The target is an HTH luxR-type domain-containing protein from Odoribacteraceae.

Target sequence: MPDELILFEKMQQGDTSALEYFFREYTDVLYYRAFGFVKDSSVSEDIVQEVFIRFWQLRKNLKITDSVVGYLCKAVDHRCQNYLEHLKVKHHYEESQRWEIMEEEVSEDEEELNIMRERLNVFVDSLPEKCREIFILACIEGLKYKEVGERLDVSVNTVKTQLKSAYSKLRAEFNEKDLEIIALLIFLGYM

Starting binder sequence: MDRMIYLAIKLLESNPRFREIGEELREALRRRKPSEERYAKLRRRISEVMSEALSGEFDDPRRVLERLLRVFGGVVNPEEGDELAERFEEAMDR

The two are predicted to dock like this:
């Protein structure tokens, strides 16, 4: 029987065979533990699957010194408790009929930001090459205008002129409300 | 919470360099619960900074963020605005 801590260290280094070992050894134990909480076969399987996905994703940062199965059991317990808490909130609002309803976690504001990011990317791609290079260095990489000029071998006045031209085109393309979001993306979202 | 303020904090939290600053601002606004009048002033100040930033008047884009952090600090505590600006400078130097 392999030493589980040695095998866990191999998994941390990217050994997928090590992950497969833990999955085969512990899936049933974790399933029954989850089922004890949630009393639902499909949900229990989903929770166990998510636990192993997260186990792999976080592997490099995990500190497991005692028990791999102990860690996995705690991860299952935590997800089950979260599920039950969300179920209580969902149950409160949907009293008469029960369906398996997936709640969207992406807010309308996050979707709006993603739309604006795409529109900003299209705008940047539409700029003439010199203007685009200056805009990327100044607004996305956050270089001072003098540094931009040194990098591109142009004067600071050229940098200023090109940026003012880009901002003028931006103001012409977007309405006032969208410009506020675009400005936030430029000055907070890329640096 | 005002939508622009929420989006600004969300963008700060999304950037690994400023995540802690964004989380602190969110908690401070939650704890302080500024009045509607105070939120309106904050939003107006943020809009002014963003409009000025798009004029091309700044020669260092990092000053836009520094100025914005002073605006946020002014809502919760004037002394915190200067402290937040200093923490921004330290984060940019890494």
């Amino acid at each position: 029987m392999p030493d589980e801590l040695i095998l866990f260290e191999k998994m941390q280094q990217g050994d997928t065979s090590a992950l497969e070992y833990f999955f085969r050894e512990y899936t049933d134990v974790l399933y029954y533990r989850a089922f004890g909480f949630v009393k639902d076969s499909s949900v229990s399987e989903d929770i166990v699957q998510e636990v192993f996905i997260r186990f792999w994703q976080l592997r490099k940062n995990l500190k497991i010194t005692d028990s791999v199965v102990g860690y996995l059991c705690k991860a299952v317990d935590h997800r089950c408790q979260n599920y039950l808490e969300h179920l209580k909130v969902k149950h409160h609002y949907e009293e008469s009929q029960r369906w398996e309803i997936m709640e969207e976690e992406v807010s309308e504001d996050e979707e709006e930001l993603n739309i604006m990011r795409e529109r900003l990317n299209v705008f940047v791609d539409s700029l003439p090459e010199k203007c685009r290079e200056i805009f990327i260095l100044a607004c996305i990489e956050g270089l001072k205008y003098k540094e931009v000029g040194e990098r591109l071998d142009v004067s600071v006045n050229t940098v200023k002129t090109q940026l003012k031209s880009a901002y003028s085109k931006l103001r012409a393309e977007f309405n006032e409300k969208d410009l506020e979001i675009i400005a936030l993306l430029i000055f907070l979202g890329y640096m | 919470m005002d939508r622009m303020i929420y989006l600004a904090i969300k963008l700060l939290e999304s950037n690994p360099r400023f995540r802690e600053i964004g989380e602190e601002l969110r908690e401070a606004l939650r704890r302080r619960k500024p009045s509607e009048e105070r939120y309106a002033k904050l939003r107006r100040r943020i809009s002014e900074v963003m409009s000025e930033a798009l004029s091309g008047e700044f020669d260092d884009p990092r000053r836009v963020l520094e100025r914005l952090l002073r605006v946020f600090g002014g809502v919760v505590n004037p002394e915190e605005g200067d402290e937040l600006a200093e923490r921004f400078e330290e984060a940019m130097d890494r």

All structures and outcomes here are computational predictions, not laboratory measurements.

The first variant, P61K, performed about as well as the starting design in silico. In binder helix 4, Pro61 had rested against the target's Ala138, Tyr145 and Met191. Lysine gave up Ala138 and Tyr145 but hydrogen-bonded to the backbone of target Cys139 and Ile186. Gains and losses may have cancelled, and the starting design remained the current lead.

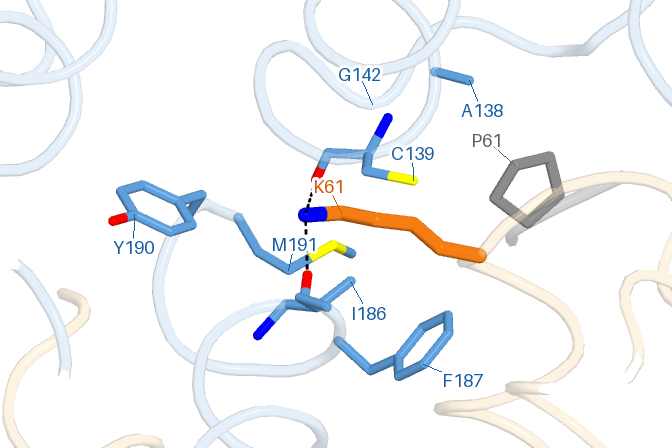
P61K near target Cys139, Ile186 and Met191, with the old side chain gray, the new one orange and target residues blue. Throughout, dashed lines are the polar contacts of just the one model drawn; the discussion ignores those that don't recur across predictions.

L65S outperformed the starting design in silico and became the current lead. Also in helix 4, Leu65 had leaned on target Leu188, whereas serine hydrogen-bonded to the backbone of target Phe187. A small hydroxyl-bearing side chain seemed to suit this spot, where the target's main chain offered a polar partner.

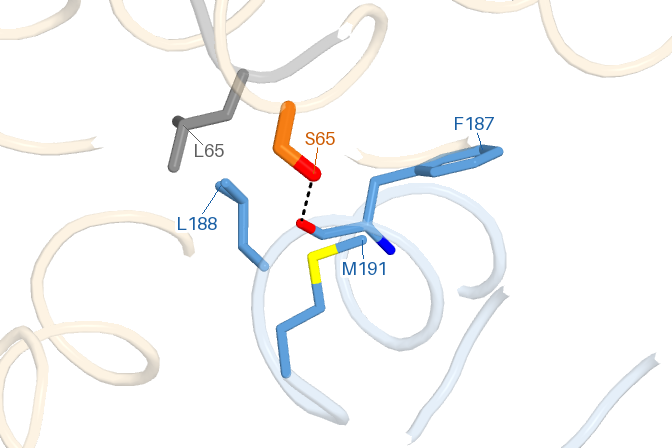
L65S beside target Phe187, Leu188 and Met191.

Combining N15M, R62K and F88L gave a variant that underperformed severely in silico and was discarded. It could not be placed reliably on the target. In the current lead, the binder's loop residue Asn15, Arg62 in helix 4 and Phe88 in helix 5 had all bordered target Met191, though Asn15 and Phe88 only grazed it. No single mutation could be blamed.

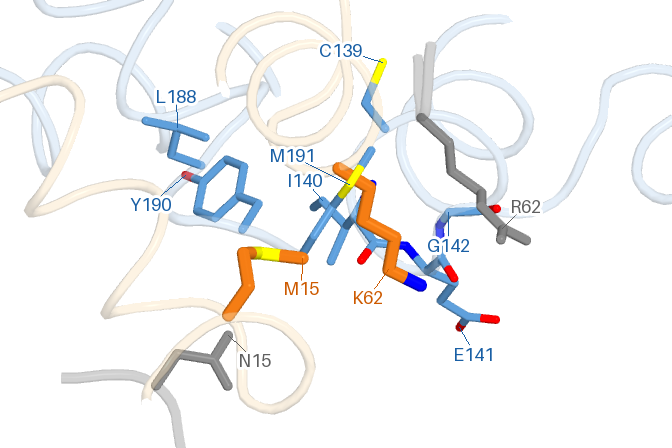
N15M and R62K laid onto the earlier design's pose, near target Gly142, Tyr190 and Met191.

R3K with P61K outperformed the current lead in silico, and both were carried forward. In binder helix 1, Lys3 kept arginine's salt bridge to target Glu112 but lost Asp109. Lys61 hydrogen-bonded to the backbone of target Cys139, Ile186 and Tyr190, which proline's ring cannot do. Since P61K alone had been neutral earlier, the gain could have come from Lys3, from Lys61 now accompanied by Ser65, or from both.

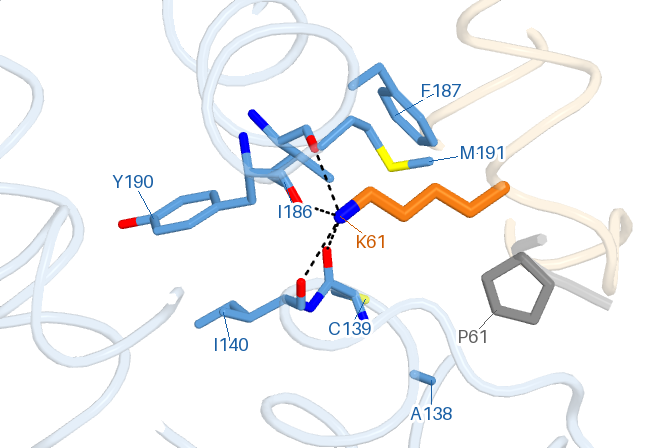
P61K among target Cys139, Ile186, Phe187 and Tyr190.

The loop mutations R17M and F58L together underperformed in silico and were dropped. Binder Arg17 had hydrogen-bonded to the backbone of target Met191, and methionine made no lasting contact. Binder Phe58 had formed a backbone hydrogen bond to target Tyr145, which leucine only brushed. The binder also shifted, so both loops may have helped position it, though their roles were not separated.

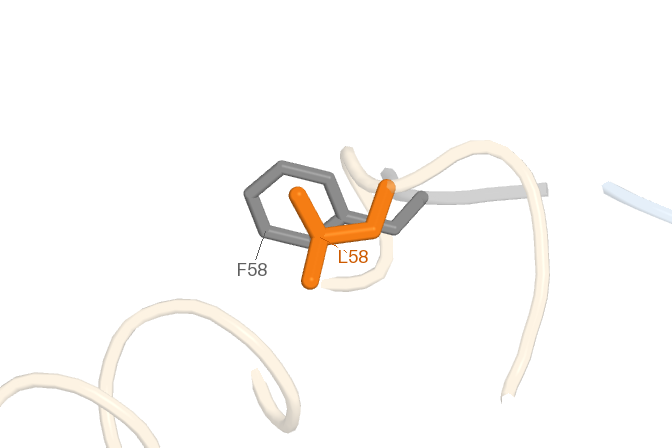
F58L, with the old binder laid onto the new pose and no target residue close enough to draw.

M50L made little difference in silico and was not kept. In binder helix 3, leucine met the same target residues as methionine: Glu180, Ala183 and Leu184. Either medium-sized hydrophobic side chain apparently covered this patch adequately.

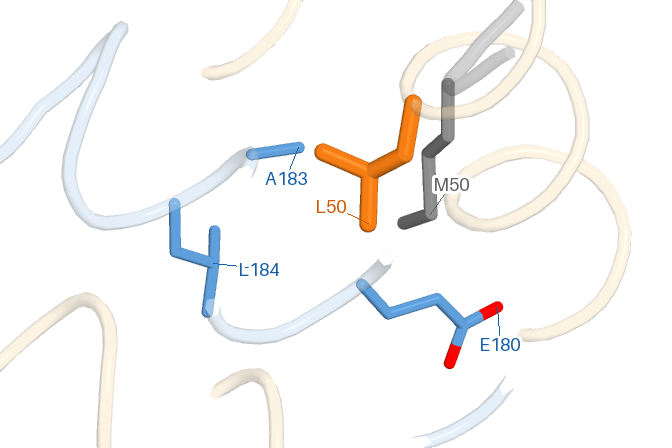
M50L against target Glu180, Ala183 and Leu184.

A variant carrying L11K and F88I underperformed badly in silico and was set aside. No dependable binding arrangement emerged. Leu11 in binder helix 1 had nestled among target Leu113, Leu184, Leu185 and Gly189, where burying a charge would probably be costly. However, binder Phe88, which lay against target Met191, had been replaced in both variants that could not be placed, so its loss was also suspect.

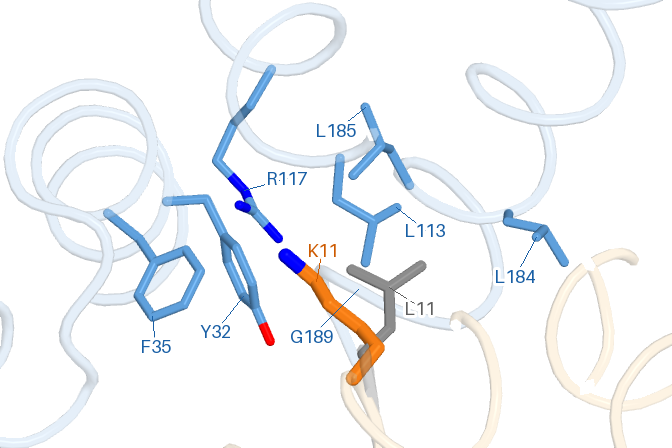
L11K laid onto the earlier design's pose, near target Leu113, Arg117, Leu184 and Leu185.

Together, K3R, R43Y and K61P underperformed the current lead in silico and were not adopted. Binder Arg3 regained target Asp109, but Pro61 forfeited lysine's backbone hydrogen bonds. In binder helix 3, uncharged tyrosine abolished Arg43's salt bridge to target Glu180, and the binder moved. Undoing the earlier successful pair could alone have explained the decline, leaving the cost of R43Y uncertain.

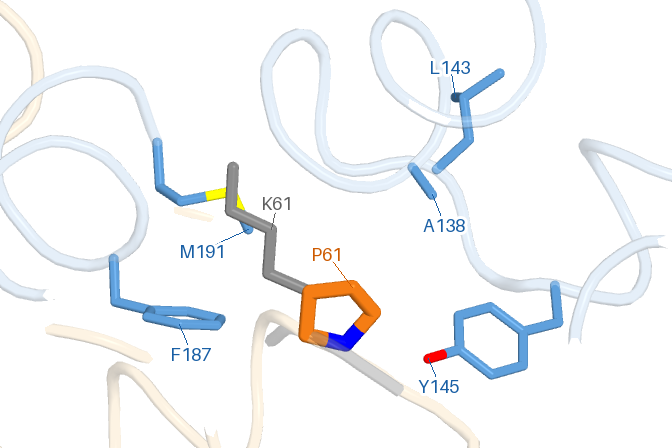
K61P near target Tyr145 and Phe187, with the old binder laid onto the new pose.

With D59E, performance in silico was essentially level, and the current lead stood. This binder loop residue still touched target Tyr145, and the longer glutamate also reached target Lys160. The new salt bridge brought no evident benefit, perhaps because water competes well for such charges.

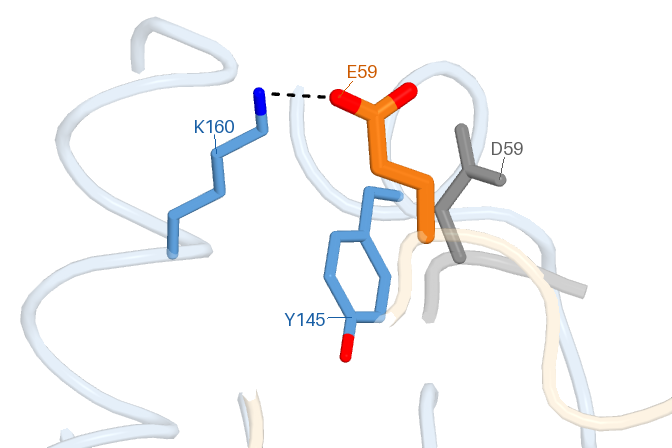
D59E with target Tyr145 and Lys160.

F72W underperformed by a wide margin in silico and was rejected. In binder helix 4, tryptophan contacted target Leu184 and Leu188 just as phenylalanine had. Nearby, however, binder Leu68 lost target Phe187 and binder Leu69 lost target Leu188. The larger ring may have propped the helix away from this hydrophobic surface.

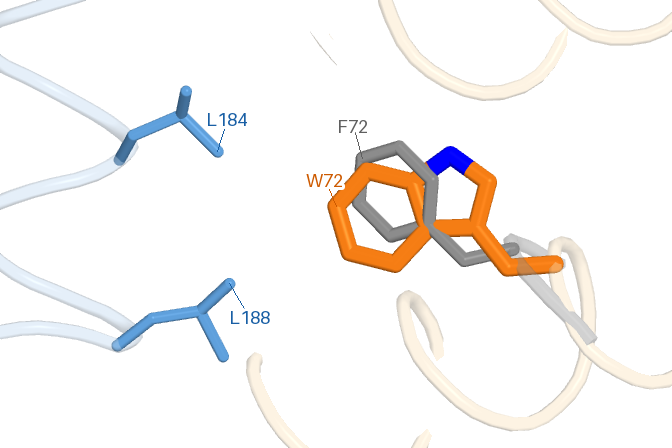
F72W by target Leu184 and Leu188, with the old binder laid onto the new pose.

The combination of K3R, L11A and V64A underperformed in silico, leaving the current lead in place. Binder Arg3 again paired with target Asp109 and Glu112, and Ala64 in helix 4 preserved valine's contact with target Phe187. Binder Ala11 retained target Leu184 but lost Leu113, Leu185 and Gly189. An underfilled pocket was a plausible cause, although L11A was not tested alone.

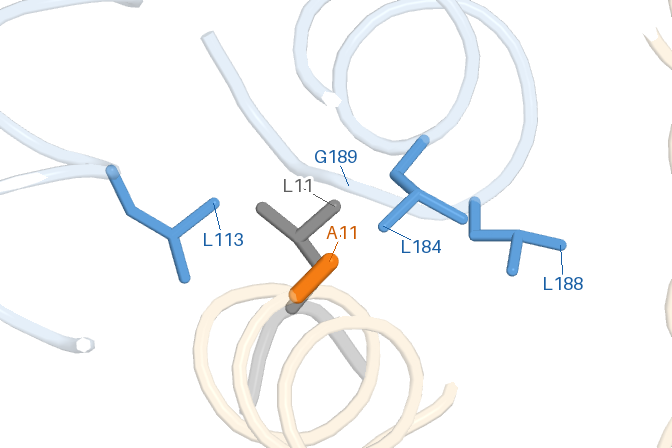
L11A near target Leu113, Leu184 and Gly189, with the old binder laid onto the new pose.

L68I outperformed the current lead in silico and replaced it. Leucine in binder helix 4 had touched target Phe187, while isoleucine reached Leu188 as well. Elsewhere, binder Leu11 gained target Leu188, Leu54 gained target Leu170, and Lys10 formed a salt bridge with target Glu110. Because these isomers are equal in size, the benefit probably came from shape, with isoleucine branching closer to the backbone.

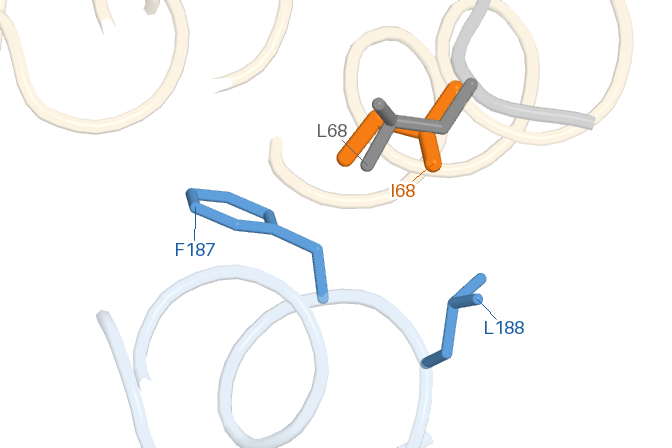
L68I against target Phe187 and Leu188, with the old binder laid onto the new pose.

L11H underperformed in silico and was not retained. Histidine gained a hydrogen bond to target Arg117 and kept most of leucine's neighbours, but it lost target Leu113 and the binder shifted. This mutation isolated binder position 11, suggesting that the pocket preferred an aliphatic side chain even when a polar ring found a partner.

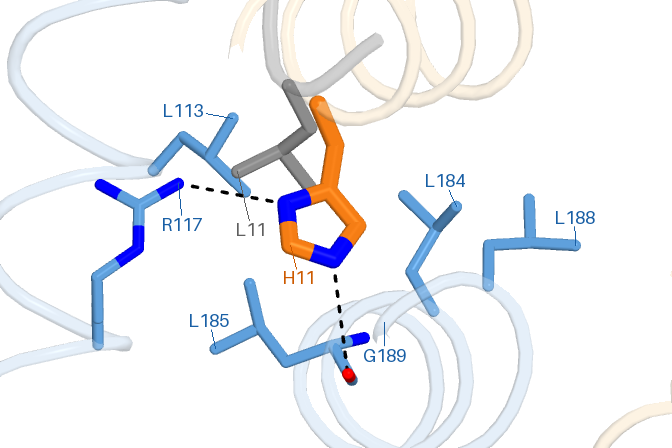
L11H among target Leu113, Arg117, Leu184, Leu185 and Leu188.

Pairing P34A with E57Q produced a variant that greatly underperformed in silico and was abandoned. Both lay in binder loops, and position 34 had no persistent target contact before or after. Glu57 had formed salt bridges with target Lys160 and Lys164, which neutral glutamine lost. The binder moved, and its Leu54 left target Leu170 and Ala183. The missing charge was the more visible explanation, but removing proline might also have loosened the fold.

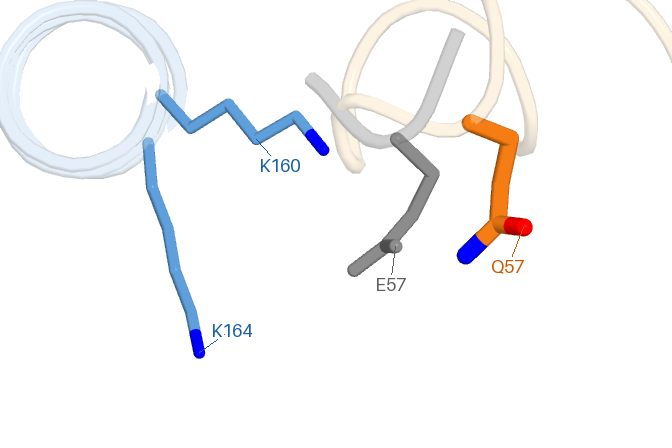
E57Q near target Lys160 and Lys164.

S55R, V64A and G74S jointly outperformed the current lead in silico, and all were kept. In binder helix 3, Ser55 had only skimmed the target, whereas arginine lay against target Arg171, an arrangement that arginines can adopt despite their like charges. In helix 4, Ala64 still touched target Phe187, which binder Leu54 now reached too. Position 74 stayed off the interface, though replacing glycine might have steadied the helix. Credit could not be divided among them.

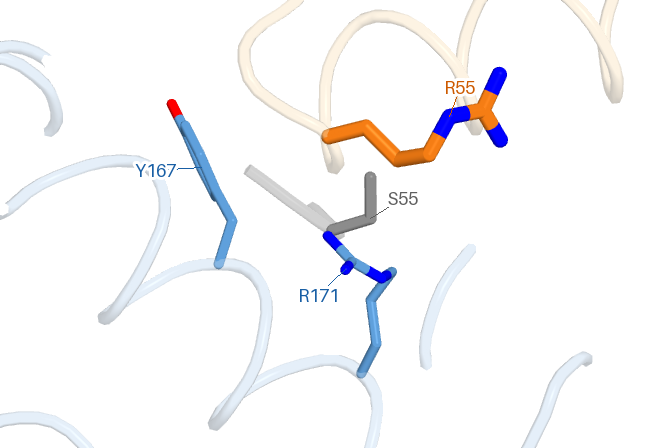
S55R beside target Tyr167 and Arg171.

Y6E neither outperformed nor underperformed appreciably in silico, so the current lead was unchanged. Tyr6 in binder helix 1 had no stable target contact, and glutamate placed a negative charge near target Asp109. Any repulsion appeared tolerable, perhaps because this position lay at the rim of the interface.

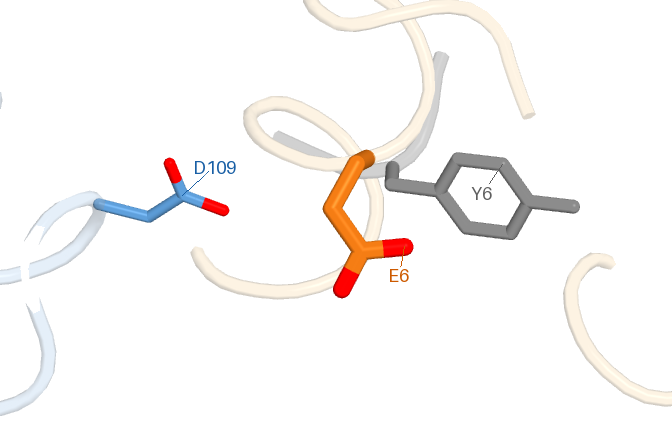
Y6E near target Asp109.

The best design carried R3K, S55R, P61K, V64A, L65S, L68I and G74S. It far outperformed the starting design in silico, with a confidently predicted interface.

Final binder sequence: MDKMIYLAIKLLESNPRFREIGEELREALRRRKPSEERYAKLRRRISEVMSEALRGEFDDKRRASERILRVFGSVVNPEEGDELAERFEEAMDR

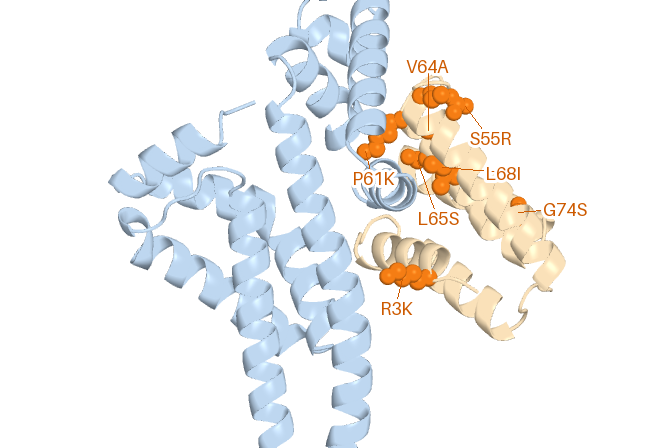
The whole final complex, with the target pale blue, the binder pale orange and side chains differing from the start as orange spheres.

Overall, the predictions favored closely fitted hydrophobic side chains over the target's Ala183, Leu184, Leu185, Phe187 and Leu188, together with Leu113. On the binder, that meant leucine at 11, isoleucine at 68 and phenylalanine at 72, with methionine or leucine at 50 and Leu54 alongside. Position 64 could be as small as alanine.

Next to this core, they favored polar side chains that reached the target's backbone: serine at binder position 65 and, with less certainty, lysine at 61. The best design also paired binder Lys3 with target Glu112 and binder Arg43 with target Glu180, and laid Arg55 against target Arg171. Binder Glu57, Phe88, Arg17 and Phe58 looked worth preserving, although each was changed only alongside other mutations.

The predictions argued against tryptophan at 72 and histidine at 11, and probably against a charged or very small residue at 11 too. An added salt bridge or hydrogen bond did not guarantee better predicted binding, and the fit of the hydrophobic core appeared to deserve protection first.